Mutating a nanobody against a PepSY domain-containing protein

The target is a PepSY domain-containing protein from Gammaproteobacteria, and the binder is a nanobody (VHH) of 115 residues.

Target sequence: MKFRFATILLLAAFALSSHDADAATLTMKDAIAKVQRETGGKVLSAESKTQGKKTIYRIKVLTRDGQVKIVEVPAED

Starting nanobody: QLQLVESGGGLVQAGGSMRLSCAASRNFDIKSIGWHRQAPGKQRELVAKITDIIIIYADSVKGRFTISRDNTKNTVYLQMNSLKVEDTAVYYCAARLKSDDREYWGQGTQVTVSS

Structure prediction before any mutation:
Amino acid sequence: MKFRFATILLLAAFALSSHDADAATLTMKDAIAKVQRETGGKVLSAESKTQGKKTIYRIKVLTRDGQVKIVEVPAED
Amino acid sequence: QLQLVESGGGLVQAGGSMRLSCAASRNFDIKSIGWHRQAPGKQRELVAKITDIIIIYADSVKGRFTISRDNTKNTVYLQMNSLKVEDTAVYYCAARLKSDDREYWGQGTQVTVSS
Repeated sequence: MKFRFATILLLAAFALSSHDADAATLTMKDAIAKVQRETGGKVLSAESKTQGKKTIYRIKVLTRDGQVKIVEVPAED
Repeated sequence: QLQLVESGGGLVQAGGSMRLSCAASRNFDIKSIGWHRQAPGKQRELVAKITDIIIIYADSVKGRFTISRDNTKNTVYLQMNSLKVEDTAVYYCAARLKSDDREYWGQGTQVTVSS
């Protein structure tokens, strides 16, 4: 009877798979915070666009010099 | 020192497309690289910039221009579609290295959009 063997393998797979996936995906809130930090600007609007398997956050900012810029942040690396 | 050489400029009709290239003199560790432009009588403005993390566009070029790197990371491109007369300017490549605070500039390439 070797069914204990399968249970151990499932636990190991969960630990390995969760380790990498969290680092590669950003939320909208994370993307907005990153854009504010990188640009120092005021976020005017934010949207997400999905093209196939990829998601890109598109964030409009007003920079301190009064210019409007569009910042694209990929959700996945 | 990092040297940047622009190419691909010239004359194009409105509604047309053009691709600019910016070649870096060697494989430096670049913090950011992108394109600025200066029209006659106007201040130089950012057009597009790419970093490891984000891409930034001027609002005026959103949806028409696309910045990209090739696999070597020594060359940056600006694909310009749906060109307008207002896009007429000298286009400059500019970069910052991770190793210092200086901004490096190319000599510029003229883009002229005729109606």

The site combines the target's helical residues K34, V35, E38 and T39 with its strand residues K60 and V68 through P74. Numbering runs sequentially along each chain and follows no antibody scheme. All structures and binding outcomes here are computational estimates, and none has been measured. Each mutant is made from the working design, the best nanobody so far, and compared with it.

1. I55E changes a CDR2 isoleucine whose backbone forms a hydrogen bond with the backbone of target E72. The result is a large predicted loss, and I55 stays. The mutant cannot be placed reliably on the target, so its contacts are unknown. One plausible cause is repulsion between the new glutamate and target E72.

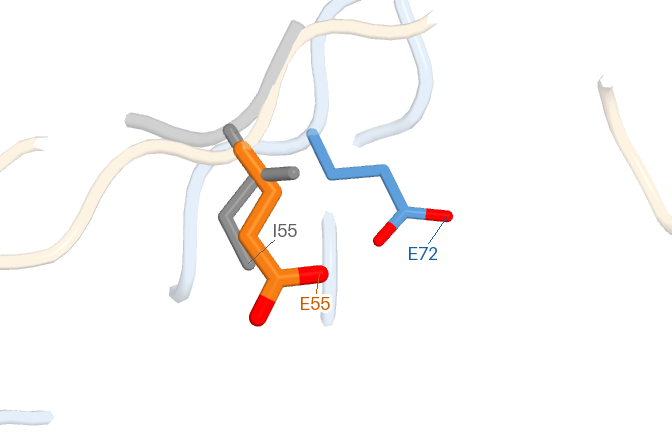
I55E is laid onto the earlier design's pose near target E72, with the old side chain gray, the new one orange and target residues blue. Here and below, any dashes link polar atoms that lie close in one sampled model; only those that persist from model to model count as bonds in the text.

2. I54T replaces the neighboring isoleucine, which rests against target E38, V71 and V73. A large loss is predicted, and the mutation is dropped. No dependable binding arrangement emerges. Threonine keeps the branched shape of isoleucine but is smaller and carries a hydroxyl, so it probably covers the target's valines less well.

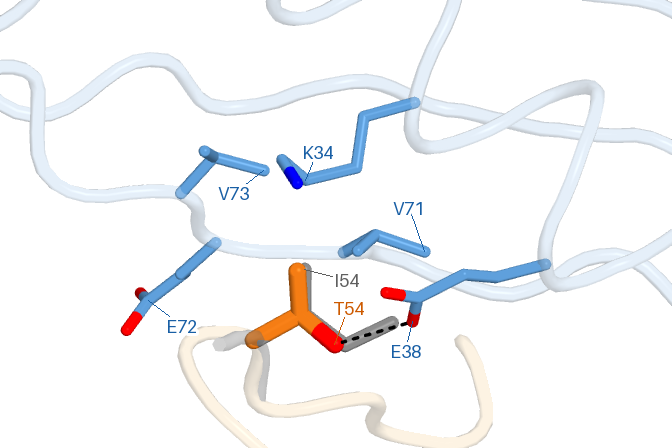
I54T is shown among target K34, E38, V71, E72 and V73.

3. A58D puts an acid in place of a CDR2 alanine that only grazes target V68. Predicted binding is essentially unchanged, and the working design keeps A58. The aspartate forms a salt bridge with target K69. The attraction may do little more than repay the cost of drawing both charges away from water.

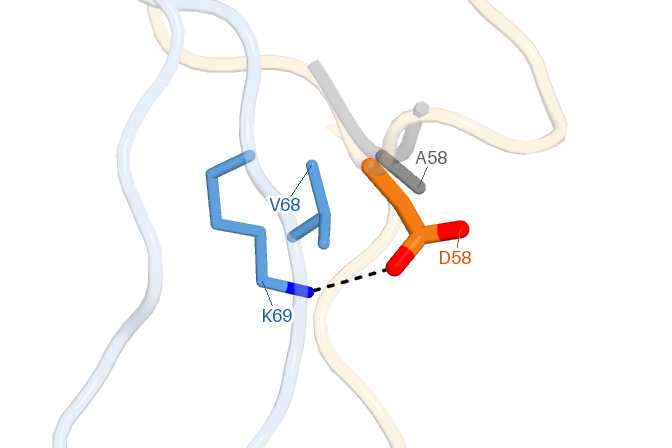
A58D appears beside target V68 and K69.

4. Y57N removes a CDR2 tyrosine that lies against target E72 and shares a backbone hydrogen bond with target I70. The mutant suffers a large predicted loss and is set aside. Its position on the target is uncertain. Asparagine has the same backbone groups, which suggests that the tyrosine side chain itself helps hold this segment in place.

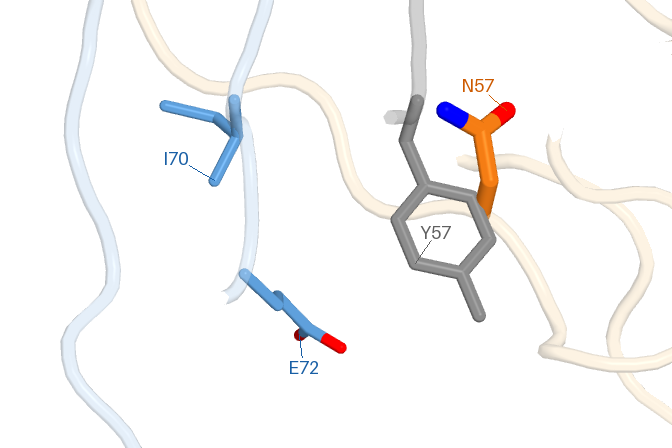
Y57N is shown with target I70 and E72.

5. I53L exchanges a CDR2 isoleucine, in contact with target K34, for its isomer. This brings a predicted gain, and L53 enters the working design. The leucine lies against target E38, while binder I54 picks up a contact with target K34. Moving the branch point farther from the backbone may let the two binder residues settle more comfortably against the helix.

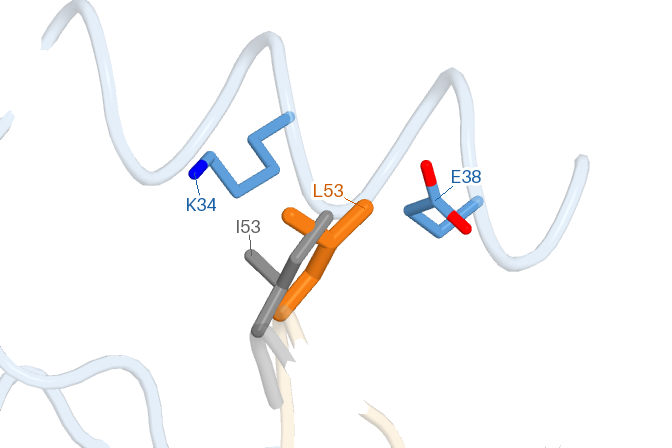
I53L appears next to target K34 and E38.

6. Y57L substitutes an aliphatic side chain for the tyrosine that touches target E72 and pairs with the backbone of target I70. The outcome is a predicted loss, so Y57 remains. The modelled complex is too uncertain to supply new contacts. Hydrophobic character alone seems insufficient here, and the flat ring, its hydroxyl or both may matter.

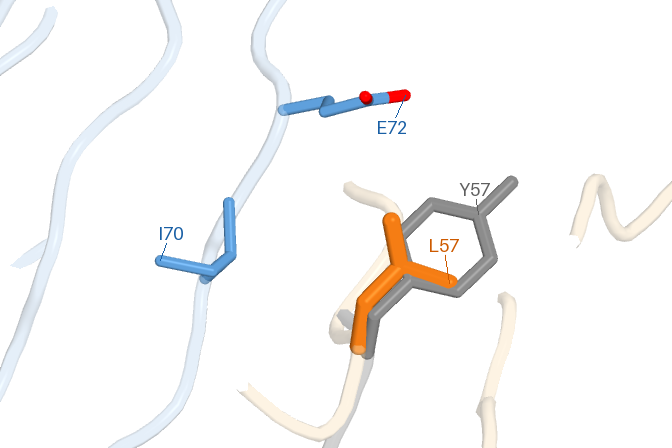
Y57L is drawn alongside target I70 and E72.

7. I56E introduces a charge at a CDR2 isoleucine that sits against target K69 and V71. The predicted loss is large, and the mutation is discarded. No reliable placement is found. Although glutamate could in principle pair with the target lysine, this spot probably calls for nonpolar contact with the valine and the lysine's hydrocarbon stem.

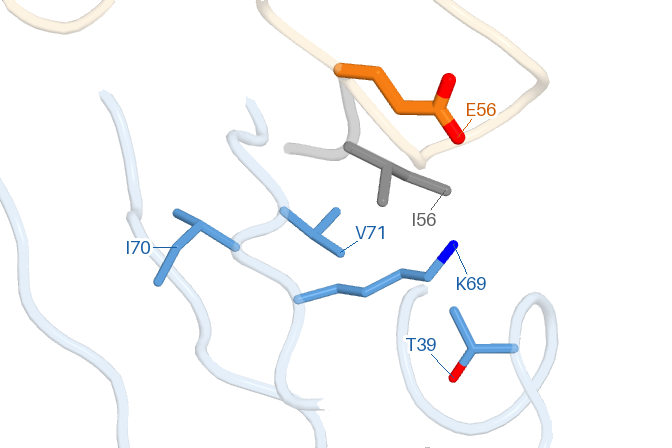
I56E is shown with target T39, K69, I70 and V71.

8. I55K places a lysine at the position that makes a backbone hydrogen bond with target E72. A gain is predicted, and the working design becomes I53L+I55K. The backbone bond persists, and no salt bridge appears, so direct contacts do not explain the gain. Longer-range attraction to target E72 is a reasonable inference, consistent with the large predicted loss for glutamate at this position.

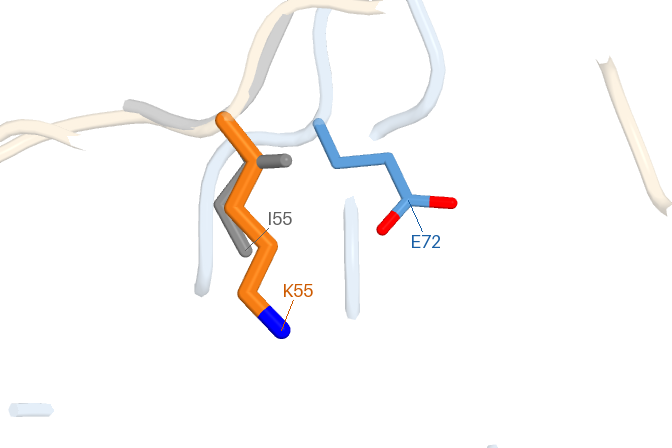
I55K appears beside target E72.

9. A58Q lengthens the alanine, which now brushes target V68 and K69. The mutant shows a predicted loss, and A58 is retained. Glutamine makes only glancing contact with target V68, and binder L53 loses its packing against target E38. The longer side chain may shift the binder without offering a compensating interaction, such as the salt bridge that aspartate makes.

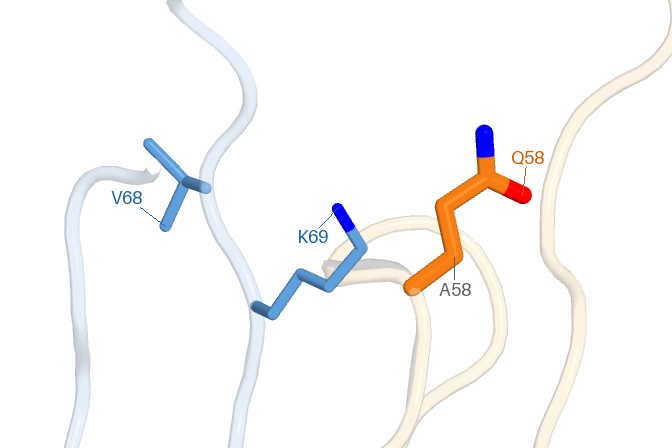
A58Q is drawn with target V68 and K69.

10. I54N puts a small amide in place of the isoleucine, which in the current working design contacts target E38 and V71. A large predicted loss follows, leaving the working design as it is. The mutant has no well-defined position on the target. As with threonine, a short polar side chain is probably a poor partner for this partly nonpolar surface.

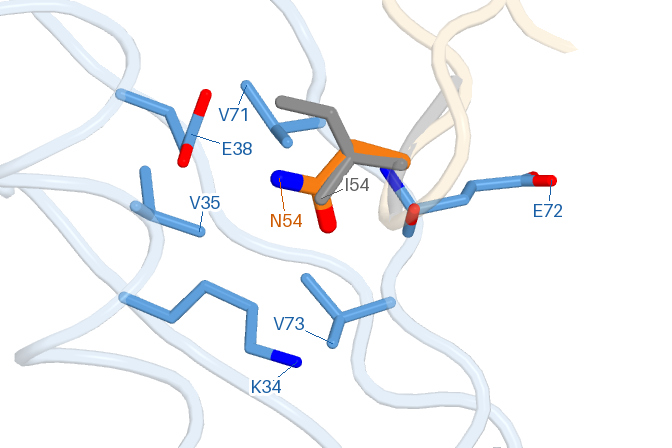
I54N is laid onto the earlier design's pose among target K34, V35, E38, V71, E72 and V73.

11. I54Y replaces the same isoleucine, next to target E38 and V71, with an aromatic residue. The calculation gives a large predicted loss, and the mutation is not kept. Tyrosine contacts target E38, V71 and V73, but binder L53 no longer rests on target E38. The rigid ring may be too bulky to fit without displacing its neighbor, so reaching more of the target need not improve a design.

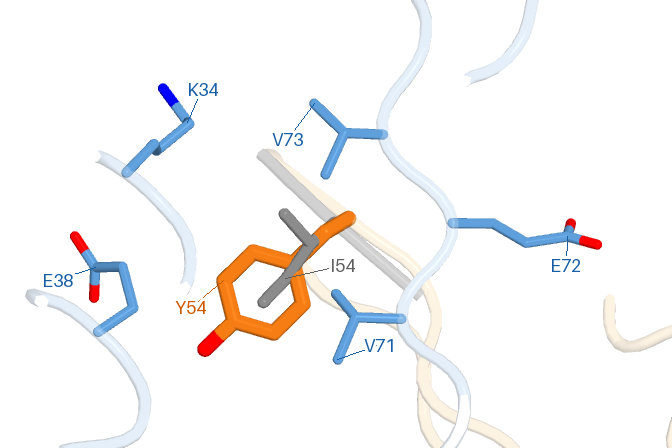
I54Y is shown among target K34, E38, V71, E72 and V73.

12. L53Y enlarges the leucine that lies against target E38. The prediction is about level with the working design, which keeps L53. The tyrosine only skims target K34, E38 and P74. That so different a side chain is tolerated suggests that this position lies at the rim of the interface, with room to spare.

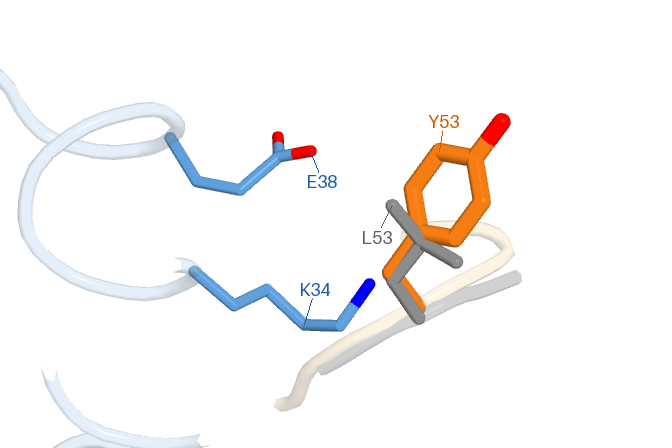
L53Y appears with target K34 and E38.

13. I56W puts the largest aromatic side chain where isoleucine meets target K69 and V71. It produces a large predicted loss, and I56 stays. The complex cannot be modelled with confidence. Tryptophan probably crowds the target strand, and together with I56E, this suggests that the position needs both modest size and nonpolar character.

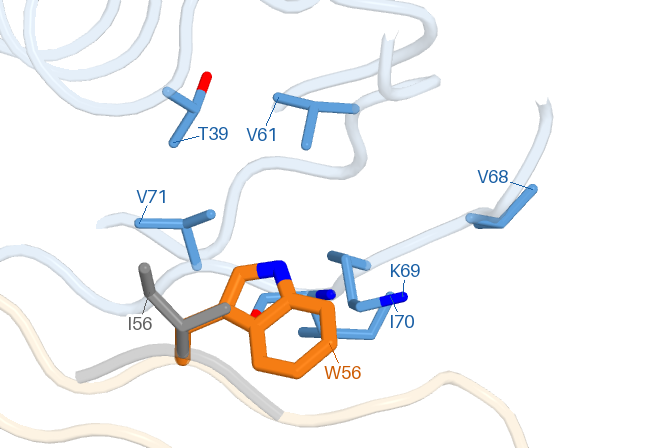
I56W is laid onto the earlier design's pose near target T39, V61, V68, K69, I70 and V71.

14. I54M gives an unbranched, flexible side chain to the position where isoleucine touches target E38 and V71. The result is a predicted gain, making I53L+I54M+I55K the working design. Methionine reaches K34, V35 and E38 on the target helix as well as V71 and V73 on the target strand. It likely fits between them, supplying nonpolar reach that threonine and asparagine lack without the rigid bulk of tyrosine.

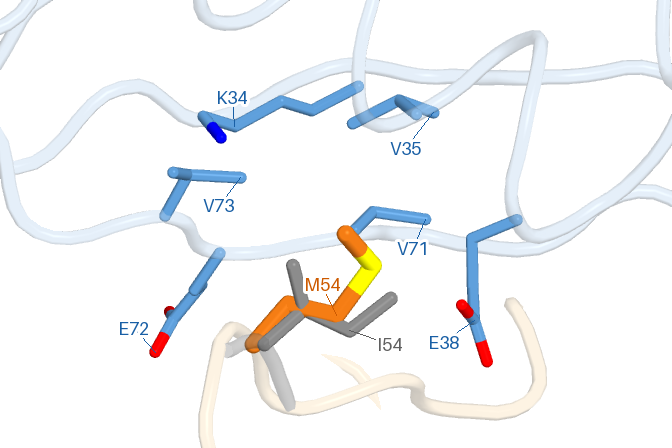
I54M is shown among target K34, V35, E38, V71, E72 and V73.

15. Y57R puts a positive charge in place of the tyrosine that rests on target E72 and bonds to the backbone of target I70. A loss is predicted, and Y57 is kept. Arginine preserves the backbone bond and forms a salt bridge with target E72, but it also approaches the like charge of target R58. Elsewhere, binder K49 gains a salt bridge with target E38, binder D59 contacts target I70, and binder K62 is no longer close to target K60. Repulsion from target R58 and removal of the ring may outweigh these apparently helpful changes.

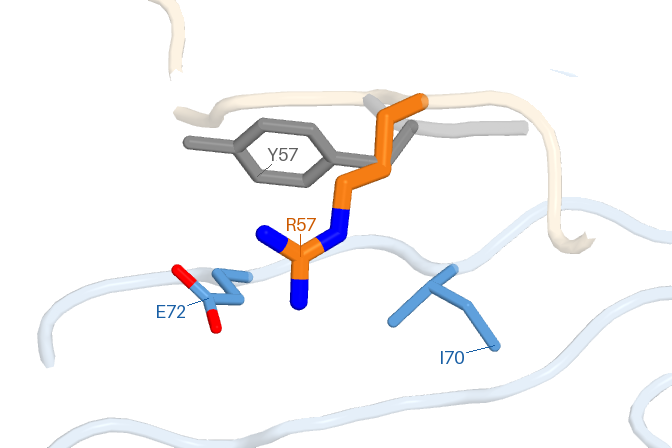
Y57R is drawn beside target I70 and E72.

16. K55I restores the original isoleucine where lysine shares a backbone hydrogen bond with target E72. The reversal gives a predicted loss, so K55 stays. The backbone bond survives, but binder Y57 loses its packing on target E72, and binder K62 sits near target R58 instead of target K60. Lysine is thus still favored with M54 present, perhaps because its charge suits target E72 and helps position the neighboring residues.

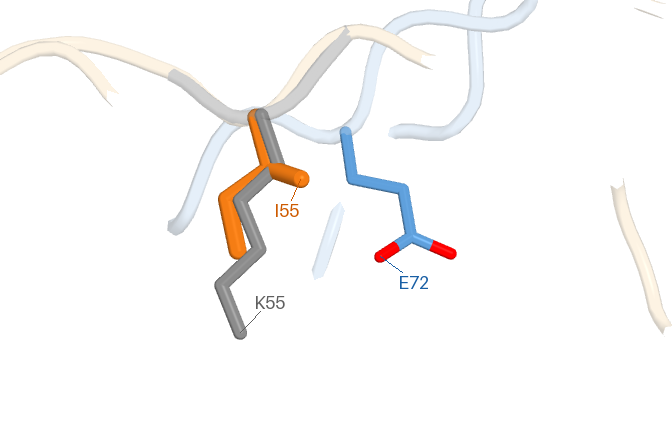
K55I appears next to target E72.

The best design overall is I53L+I54M+I55K. It shows a large predicted gain over the starting nanobody, and its interface is modelled with confidence.

Final nanobody: QLQLVESGGGLVQAGGSMRLSCAASRNFDIKSIGWHRQAPGKQRELVAKITDLMKIYADSVKGRFTISRDNTKNTVYLQMNSLKVEDTAVYYCAARLKSDDREYWGQGTQVTVSS

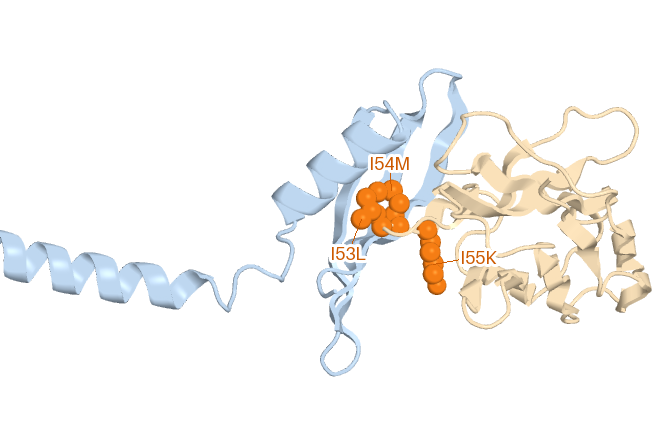
The whole final complex is shown with the target pale blue, the binder pale orange and the side chains that differ from the start as orange spheres.

The predictions favor a binder that runs alongside the target strand, with backbone hydrogen bonds from binder K55, Y57 and D59 to target E72, I70 and V68, respectively. The binder's framework adds packing from L46 against target K69 and from K62 against target I70, although neither position is tested by mutation.

Among the binder's side chains, positions 54, 56 and 57 appear to carry the interface. The predictions prefer flexible, nonpolar methionine at 54, spanning the target's helix and strand, compact isoleucine at 56, and tyrosine at 57. Lysine is the best residue tried at 55, near target E72. Position 53 does about equally well with leucine or tyrosine, and position 58 with alanine or aspartate.

The predictions disfavor glutamate at binder positions 55 and 56, short polar residues at 54, bulky rings at 54 and 56, glutamine at 58, and every tested replacement of Y57. New salt bridges from positions 57 and 58 bring no predicted gain. This target appears to reward an intact backbone pairing, supported by nonpolar side chains of suitable size and shape.